The starting design is a 79-residue minibinder that lies against its target, a polyketide cyclase from an Actinomycetota bacterium, mainly through helices 1 and 3.

Target sequence: MAHYRTTVTSPAGADTAYDYLADFASVAQWDPTVSSASLISGEPGALGARYRVVIGRAPLSWTLDYEIVAAERPAGAAAPGGGRVALRARNRDVESYDVITFTPRPDGGTDVSYDARLTGNGPRALFDPGFWLAMQVIGRRARSGLAAAVAALPKPAAS

Starting design: SPEDEEAEEIVAYAILQYISYGIDDPDATRRLIAMLKEEARRVAARMSPGDEELQETYRQLLELIRIAERRLRALEAAQ

Structure prediction before any mutation:
Amino acid sequence: MAHYRTTVTSPAGADTAYDYLADFASVAQWDPTVSSASLISGEPGALGARYRVVIGRAPLSWTLDYEIVAAERPAGAAAPGGGRVALRARNRDVESYDVITFTPRPDGGTDVSYDARLTGNGPRALFDPGFWLAMQVIGRRARSGLAAAVAALPKPAAS
Amino acid sequence: SPEDEEAEEIVAYAILQYISYGIDDPDATRRLIAMLKEEARRVAARMSPGDEELQETYRQLLELIRIAERRLRALEAAQ
């Protein structure tokens, strides 16, 4: 199973970072390897929302439909007050599972973690080295975009 | 470098496209093998003993080539 994980820091509060990233259409804005991402059913950022994501560009493009399978807003009833969004893309050939975690920092900012896992189903399970190779490249590019995007989010209002 | 990053990205997309759409096509499998061998030569030329990530990349490329060559033999035997 191919795995890529990164953590970046935002000056924004966890609610602000959550609102931006939980609407997964935003992936087209921050991940330079994504050419398009659009809501295809459900409400933006809500449990059960589905997004069509196209990675790369023609003629070298790859399409996955993601579904939000967990949507846990920060500062809710959860302790320690962090937030979490999980997305699953499944089809006959592959399965992807992505988790975005929002951890409030003492300075009022947020640590944002992105944990991505990808595996092949059936005969495609033999190609794990291929998934691993692709995910290192895509993950490095995606990390740079994620870092820049969440760094640009507004800080909490000064009290 | 920007040229190296673009080449790596092209290879990454081609691998994903192959796994999703090309594993039953002998011509796609041959093209993948050729591309991977060229990438393996490029990685090997850049490797140094202290670069564990690049060493791991090289190992994974060789393993993928071996898998793809086995796949090609299986596809050709079924013809």

Binder helix 1 runs between the target's helical stretch from R124 to R141 and its loop and strand around L60 and W62. Helix 3 covers target F127, P129, W132 and L133. All structures are computed, and each outcome comes from comparing predicted interfaces, with nothing measured. Mutations are made in the best binder so far, called the parent.

Problem 1. In helix 1, A12 touches target A134 and V137, Y13 lies among target T33, I55, G56, L60 and I138, and I19 meets target R124, F127, G130 and F131. What does A12T+Y13L+I19Q do?

Solution. It ranks far worse, and no reliable pose emerges. Adding polarity and removing a ring may spoil a largely nonpolar fit, though the effects cannot be separated.

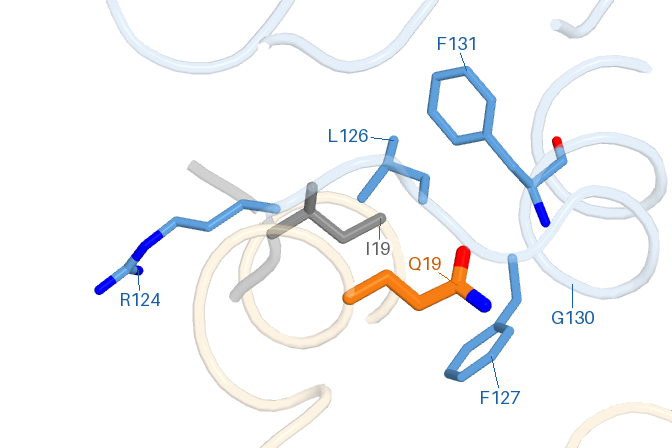
I19Q near target R124, F127 and F131, with the old side chain gray, the new one orange and target residues blue. Throughout, dashed lines are the polar contacts of just the one model drawn; the text goes by what most predictions agree on, which may be fewer bonds.

Problem 2. Binder L16 nestles against target W62, F131 and A134, while R71 in helix 3 grazes target F127. How does L16R+R71W fare?

Solution. Predicted affinity falls steeply, leaving the binder's placement uncertain. Burying a charge at position 16 is a plausible cause, but the tryptophan may contribute.

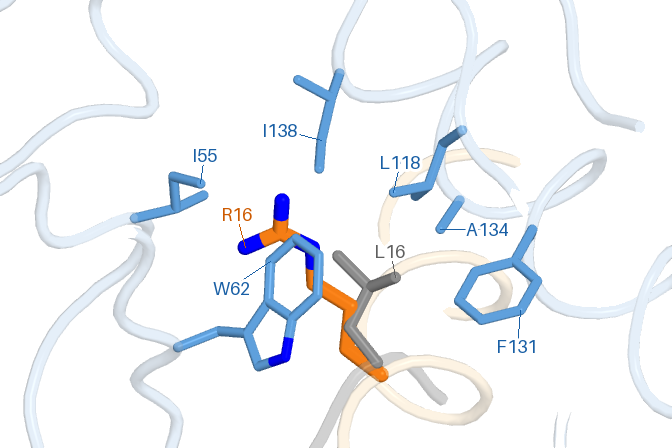
L16R, laid onto the parent's pose, among target W62, F131 and A134.

Problem 3. Binder L16 and I19 both touch target F131. What follows from L16F+I19L?

Solution. The design comes out far behind, without a dependable pose. Both side chains remain hydrophobic, which suggests that size or branching matters at one or both sites.

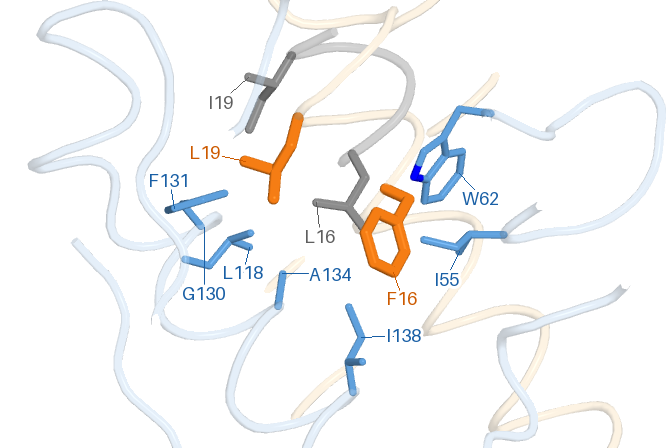
L16F+I19L beside target W62, G130 and F131.

Problem 4. Binder L16 contacts target W62, F131 and A134, and Y18 leans on target F127. What is the effect of L16I+Y18F?

Solution. The modelled interaction gets much weaker, and no clear arrangement is found. Moving a branch point, removing a hydroxyl, or both apparently disturbs the fit.

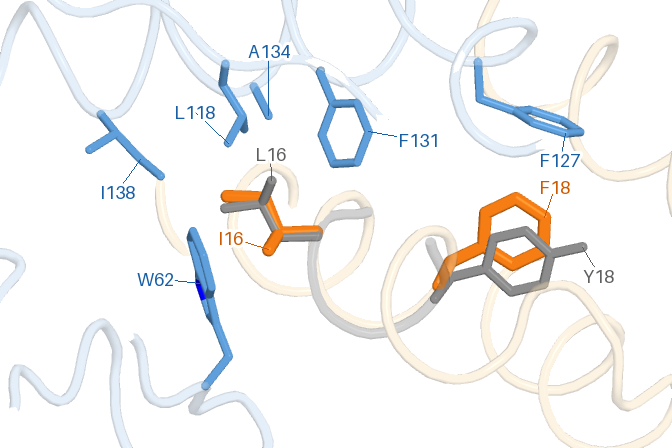
L16I+Y18F with target W62, F127 and F131.

Problem 5. In helix 3, L64 rests on target G130 and L133. How does L64F compare?

Solution. It ranks about level, so the parent stays. The ring keeps those partners and reaches target F127, while binder I23 loses target P123. There seems to be room for bulk, but little reward.

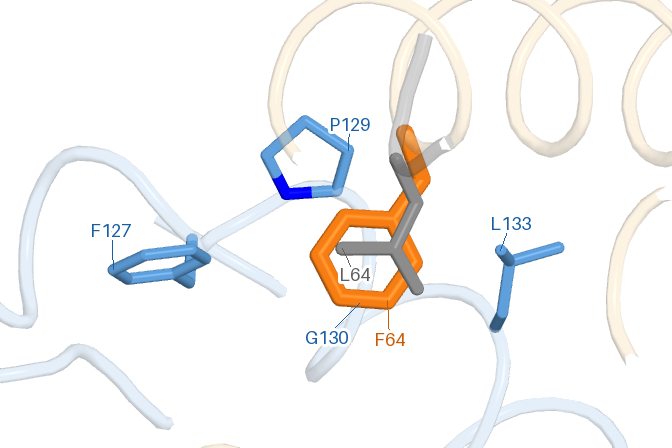
L64F next to target F127, G130 and L133.

Problem 6. Binder Y18 lies against target F127. What happens with Y18L alone?

Solution. It is predicted to impair binding severely. There is no trustworthy pose to inspect, but leucine may be a poor substitute for packing between aromatic rings.

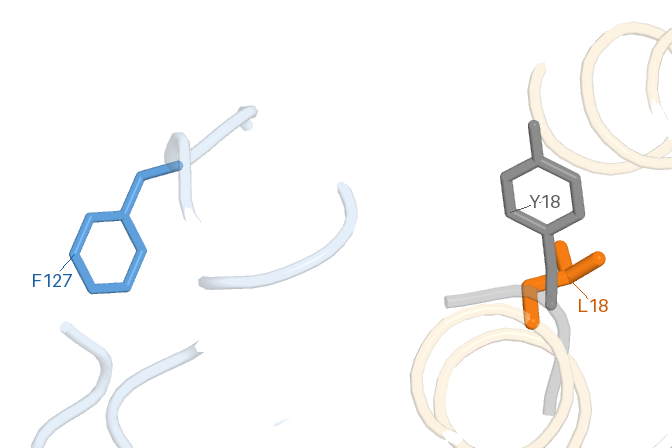
Y18L beside target F127.

Problem 7. Binder Y13 reaches the target patch around I55 and L60, I15 meets target G130 and L133, and E56 in helix 3 touches target W132. What does Y13S+I15S+E56Y do?

Solution. The design falls far behind and cannot be placed with confidence. The small, polar serines probably give up useful hydrophobic surface, although no mutation is isolated.

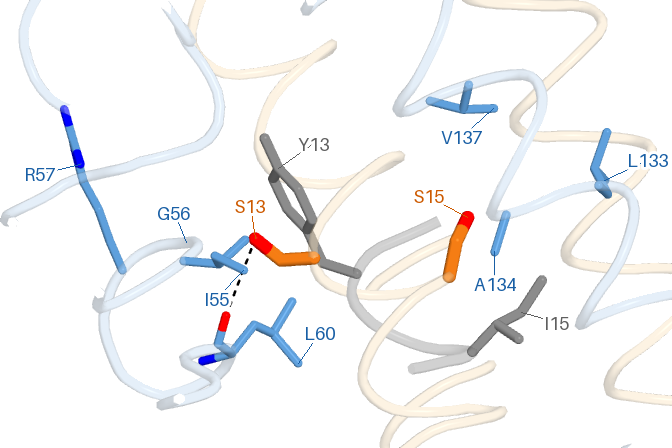
Y13S+I15S near target I55, L60 and L133.

Problem 8. Binder I19 hydrogen-bonds through its backbone to target R124 and also touches target F127, G130 and F131. How does I19V fare?

Solution. Predicted affinity rises, and this becomes the parent. V19 gives up only G130, while binder L64 and R71 gain contact with target F127. The shorter side chain may let helix 3 settle closer.

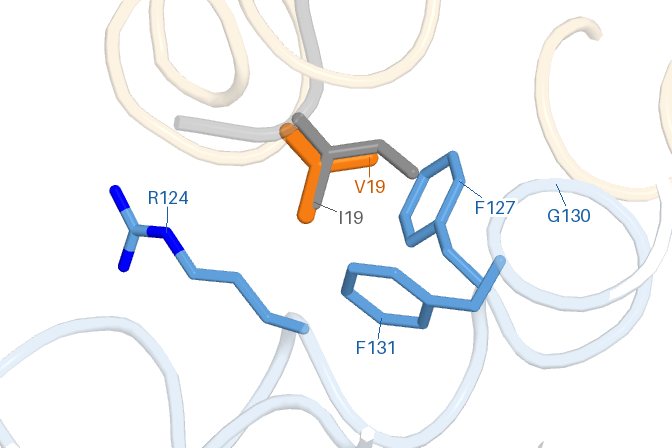
I19V among target R124, F127, G130 and F131.

Problem 9. Q60 in helix 3 lies across target W132 and L133. What follows from Q60G?

Solution. The modelled interaction gets weaker. Glycine only brushes L133, and binder I15 loses that partner. The glutamine probably supplies useful packing, and glycine may also loosen the helix.

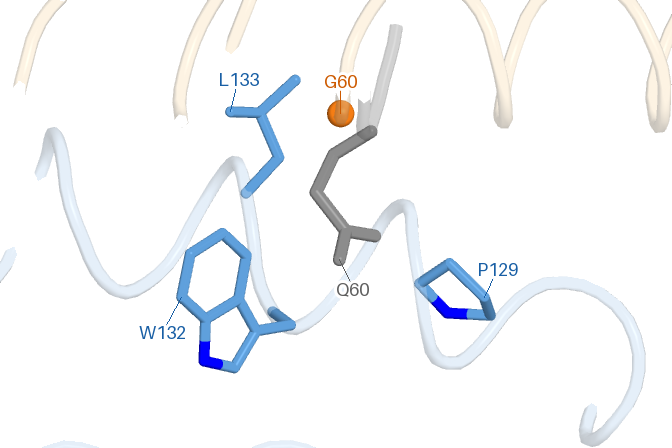
Q60G near target P129, W132 and L133.

Problem 10. I23, in the loop after helix 1, contacts target R124 and F127. What is the effect of I23P?

Solution. It ranks far worse. Proline keeps both partners, while binder L64 loses target F127. These contacts hardly explain so large a drop; restricted loop geometry might contribute.

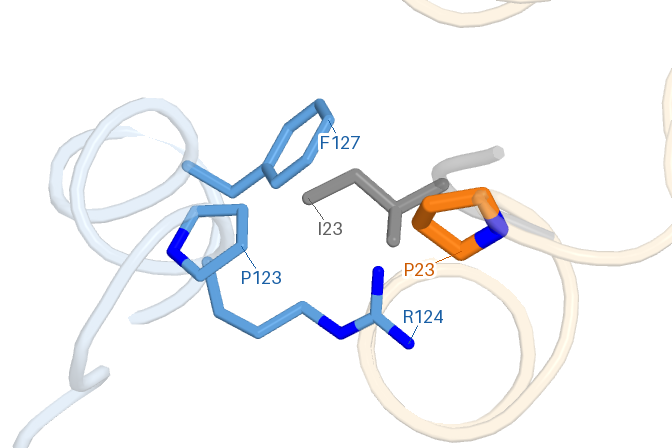
I23P beside target P123, R124 and F127.

Problem 11. Binder E9 forms a salt bridge with target R141, I23 touches target R124 and F127, and E63 meets target P129. How does E9L+I23P+E63R compare?

Solution. It comes out ahead in the prediction, and all three mutations carry forward. L9 lies against target R141, P23 keeps target F127, and R63 keeps target P129. Binder E5 gains a backbone hydrogen bond to target R141, binder E8 also settles against R141, and binder E6 pairs with target R57. Binder L64 and R71 lose target F127. Since I23P alone ranks far worse, one or both companions seem to compensate, perhaps by reseating the start of helix 1.

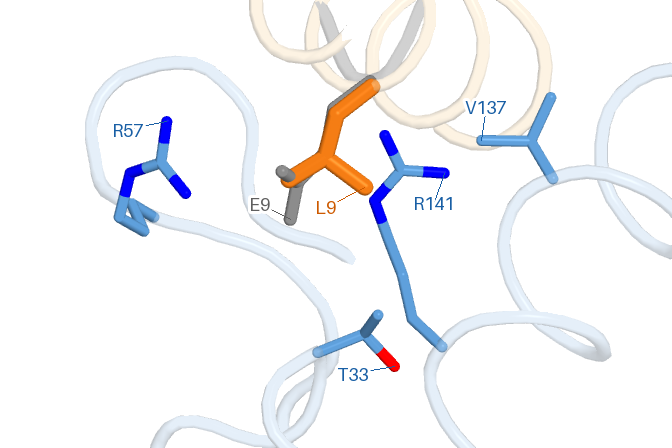
E9L with target T33, R57 and R141.

Problem 12. Binder E8 forms salt bridges with target R140 and R141, L9 touches that same R141, and S20 hydrogen-bonds to target W62. What does E8D+L9F+S20E do?

Solution. Predicted affinity drops sharply, with no settled pose. Aspartate may be too short for the bridges, or glutamate may be crowded and repelled near target D93.

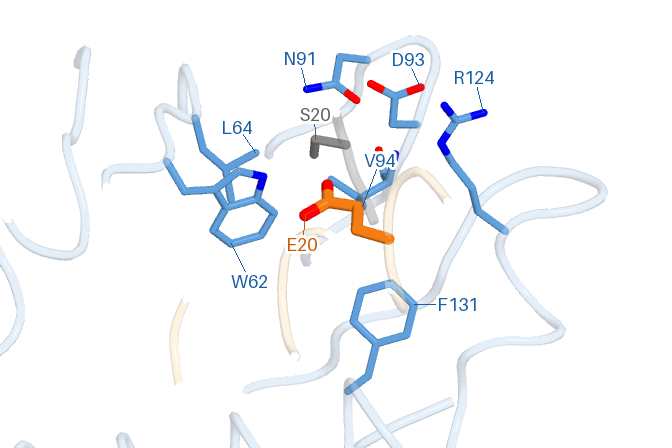
S20E, laid onto the parent's pose, near target W62, D93 and R124.

Problem 13. Binder E8 and E53 both pair with target R140, and L64 covers target G130 and L133. What happens with E8F+E53R+L64H?

Solution. The design ranks far worse, and its docking is unresolved. Removing both acids and adding a positive charge near target arginines is a likely cost, as is polarity at position 64.

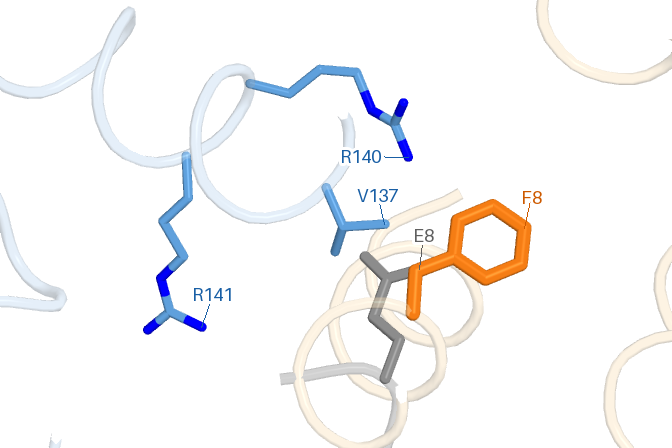
E8F beside target V137, R140 and R141.

Problem 14. Binder L16 and Y21 both contact target W62, while L61 in helix 3 meets target L133. How does L16A+Y21L+L61F fare?

Solution. It comes out far behind, lacking a convincing pose. Alanine may leave a cavity at position 16, though either other mutation could matter.

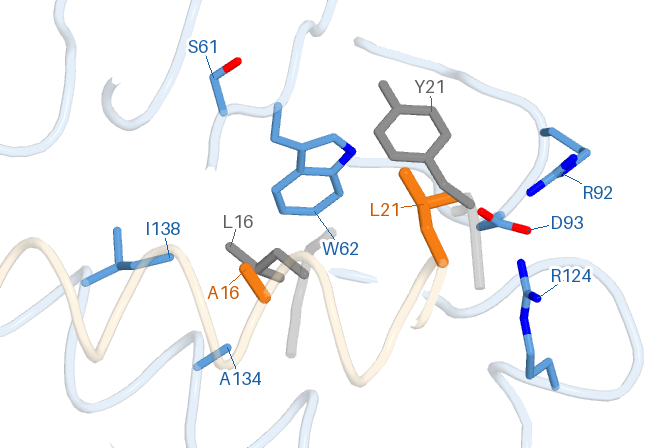
L16A+Y21L near target S61, W62 and A134.

Problem 15. Binder L9 touches target R141, L16 meets target W62, F131 and A134, and L61 rests on target L133. What follows from L9E+L16I+L61K?

Solution. The modelled interaction weakens greatly, and the pose is uncertain. L16I again accompanies a large loss, but a lysine facing nonpolar L133 could also be responsible.

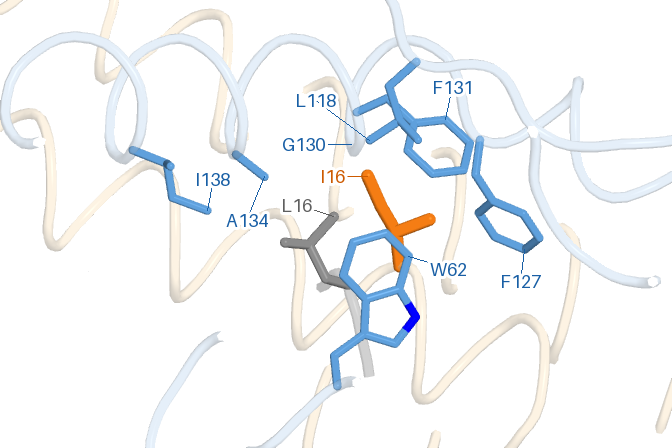
L16I, laid onto the parent's pose, among target W62, F131 and A134.

Problem 16. Binder Q17 touches target L60 and hydrogen-bonds to the backbone of target P59, while binder R71 has no stable target partner. What does Q17N+R71H do?

Solution. The pair is predicted to improve binding, and both mutations are kept. N17 retains L60 and bonds to the backbone of target S61, while H71 meets target F127. Binder Y21 gains a hydrogen bond to the backbone of target T63, and P23 shifts from target F127 to R124. The shorter amide may align helix 1 better with the target strand, and the ring may suit F127; their shares are unknown.

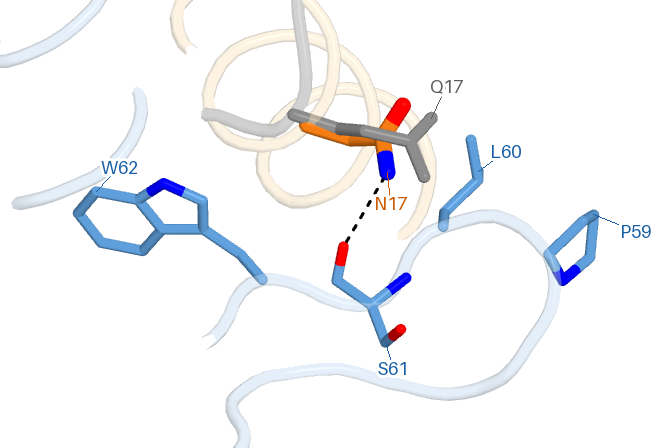
Q17N alongside target P59, L60, S61 and W62.

Problem 17. Binder L9 lies against target R141, and Y21 touches target W62 while bonding to the backbone of target T63. How does L9E+Y21N compare?

Solution. It ranks worse. E9 forms a salt bridge with R141, but binder E5 and E8 lose their bonds to it, and binder E6 loses target R57. N21 makes no lasting contact. The added acid may compete with its neighbors, and asparagine probably lacks tyrosine's reach.

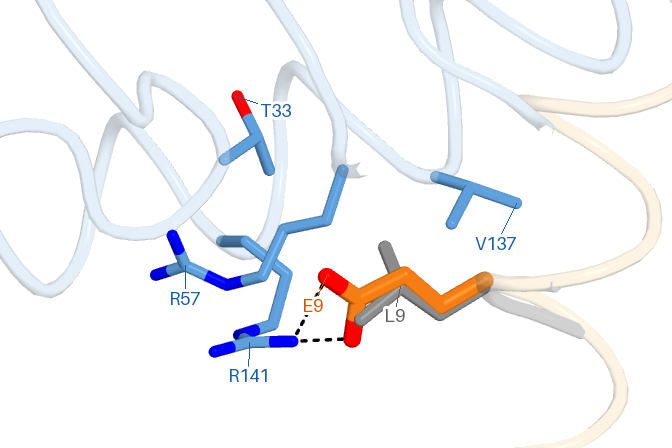
L9E near target R57, V137 and R141.

Problem 18. Binder A14 touches target L60, and L64 sits on target G130 and L133. What is the effect of A14M+L64E?

Solution. Predicted affinity falls a long way. M14 keeps its partner, and binder A12 and Y13 gain target I138. E64 hydrogen-bonds to the backbone of G130 but loses L133. Placing a charge on this nonpolar patch probably outweighs the gains, although methionine is not tested alone.

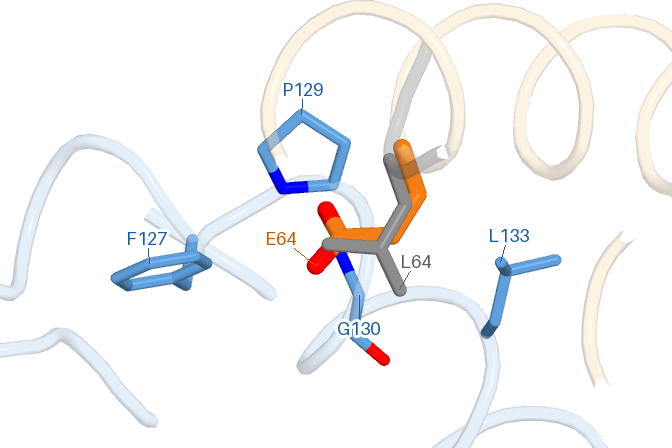
L64E beside target P129, G130 and L133.

The best design comes from Problem 16. It carries E9L+Q17N+I19V+I23P+E63R+R71H and ranks far better than the start, with a confidently predicted interface.

Final design: SPEDEEAELIVAYAILNYVSYGPDDPDATRRLIAMLKEEARRVAARMSPGDEELQETYRQLLRLIRIAERHLRALEAAQ

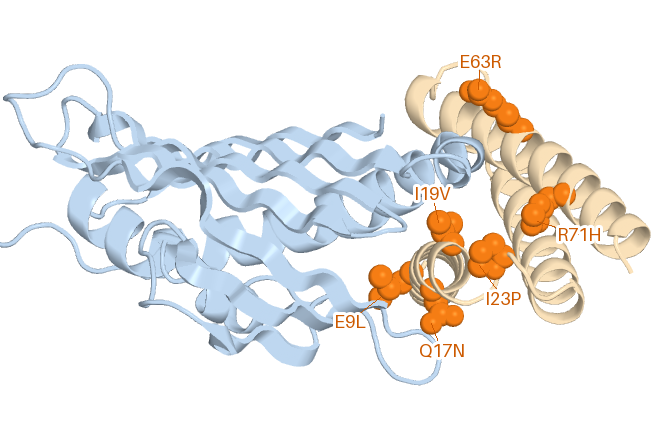
The final complex, with the target pale blue, the binder pale orange and side chains that differ from the start as orange spheres.

The predictions favor a closely fitted hydrophobic center on helix 1: leucine at 16 against target W62 and F131, tyrosine at 18 against target F127, and compact valine at 19, flanked by binder A12, Y13 and I15. On helix 3, they favor a side chain at 60 that reaches target W132 and L133, and leucine or phenylalanine at 64.

Around this center, the favored design offers acids at 6, 8 and 53 to target arginines, leucine at 9, hydrogen bonds from N17 and Y21 to the target backbone, and histidine at 71 against target F127. These features, like L16 and the flanking residues, are inferred from contacts and combined mutations. The predictions argue against charge on the nonpolar patches, reshaping position 16, leucine at 18, glycine at 60, and proline at 23 without its accompanying mutations.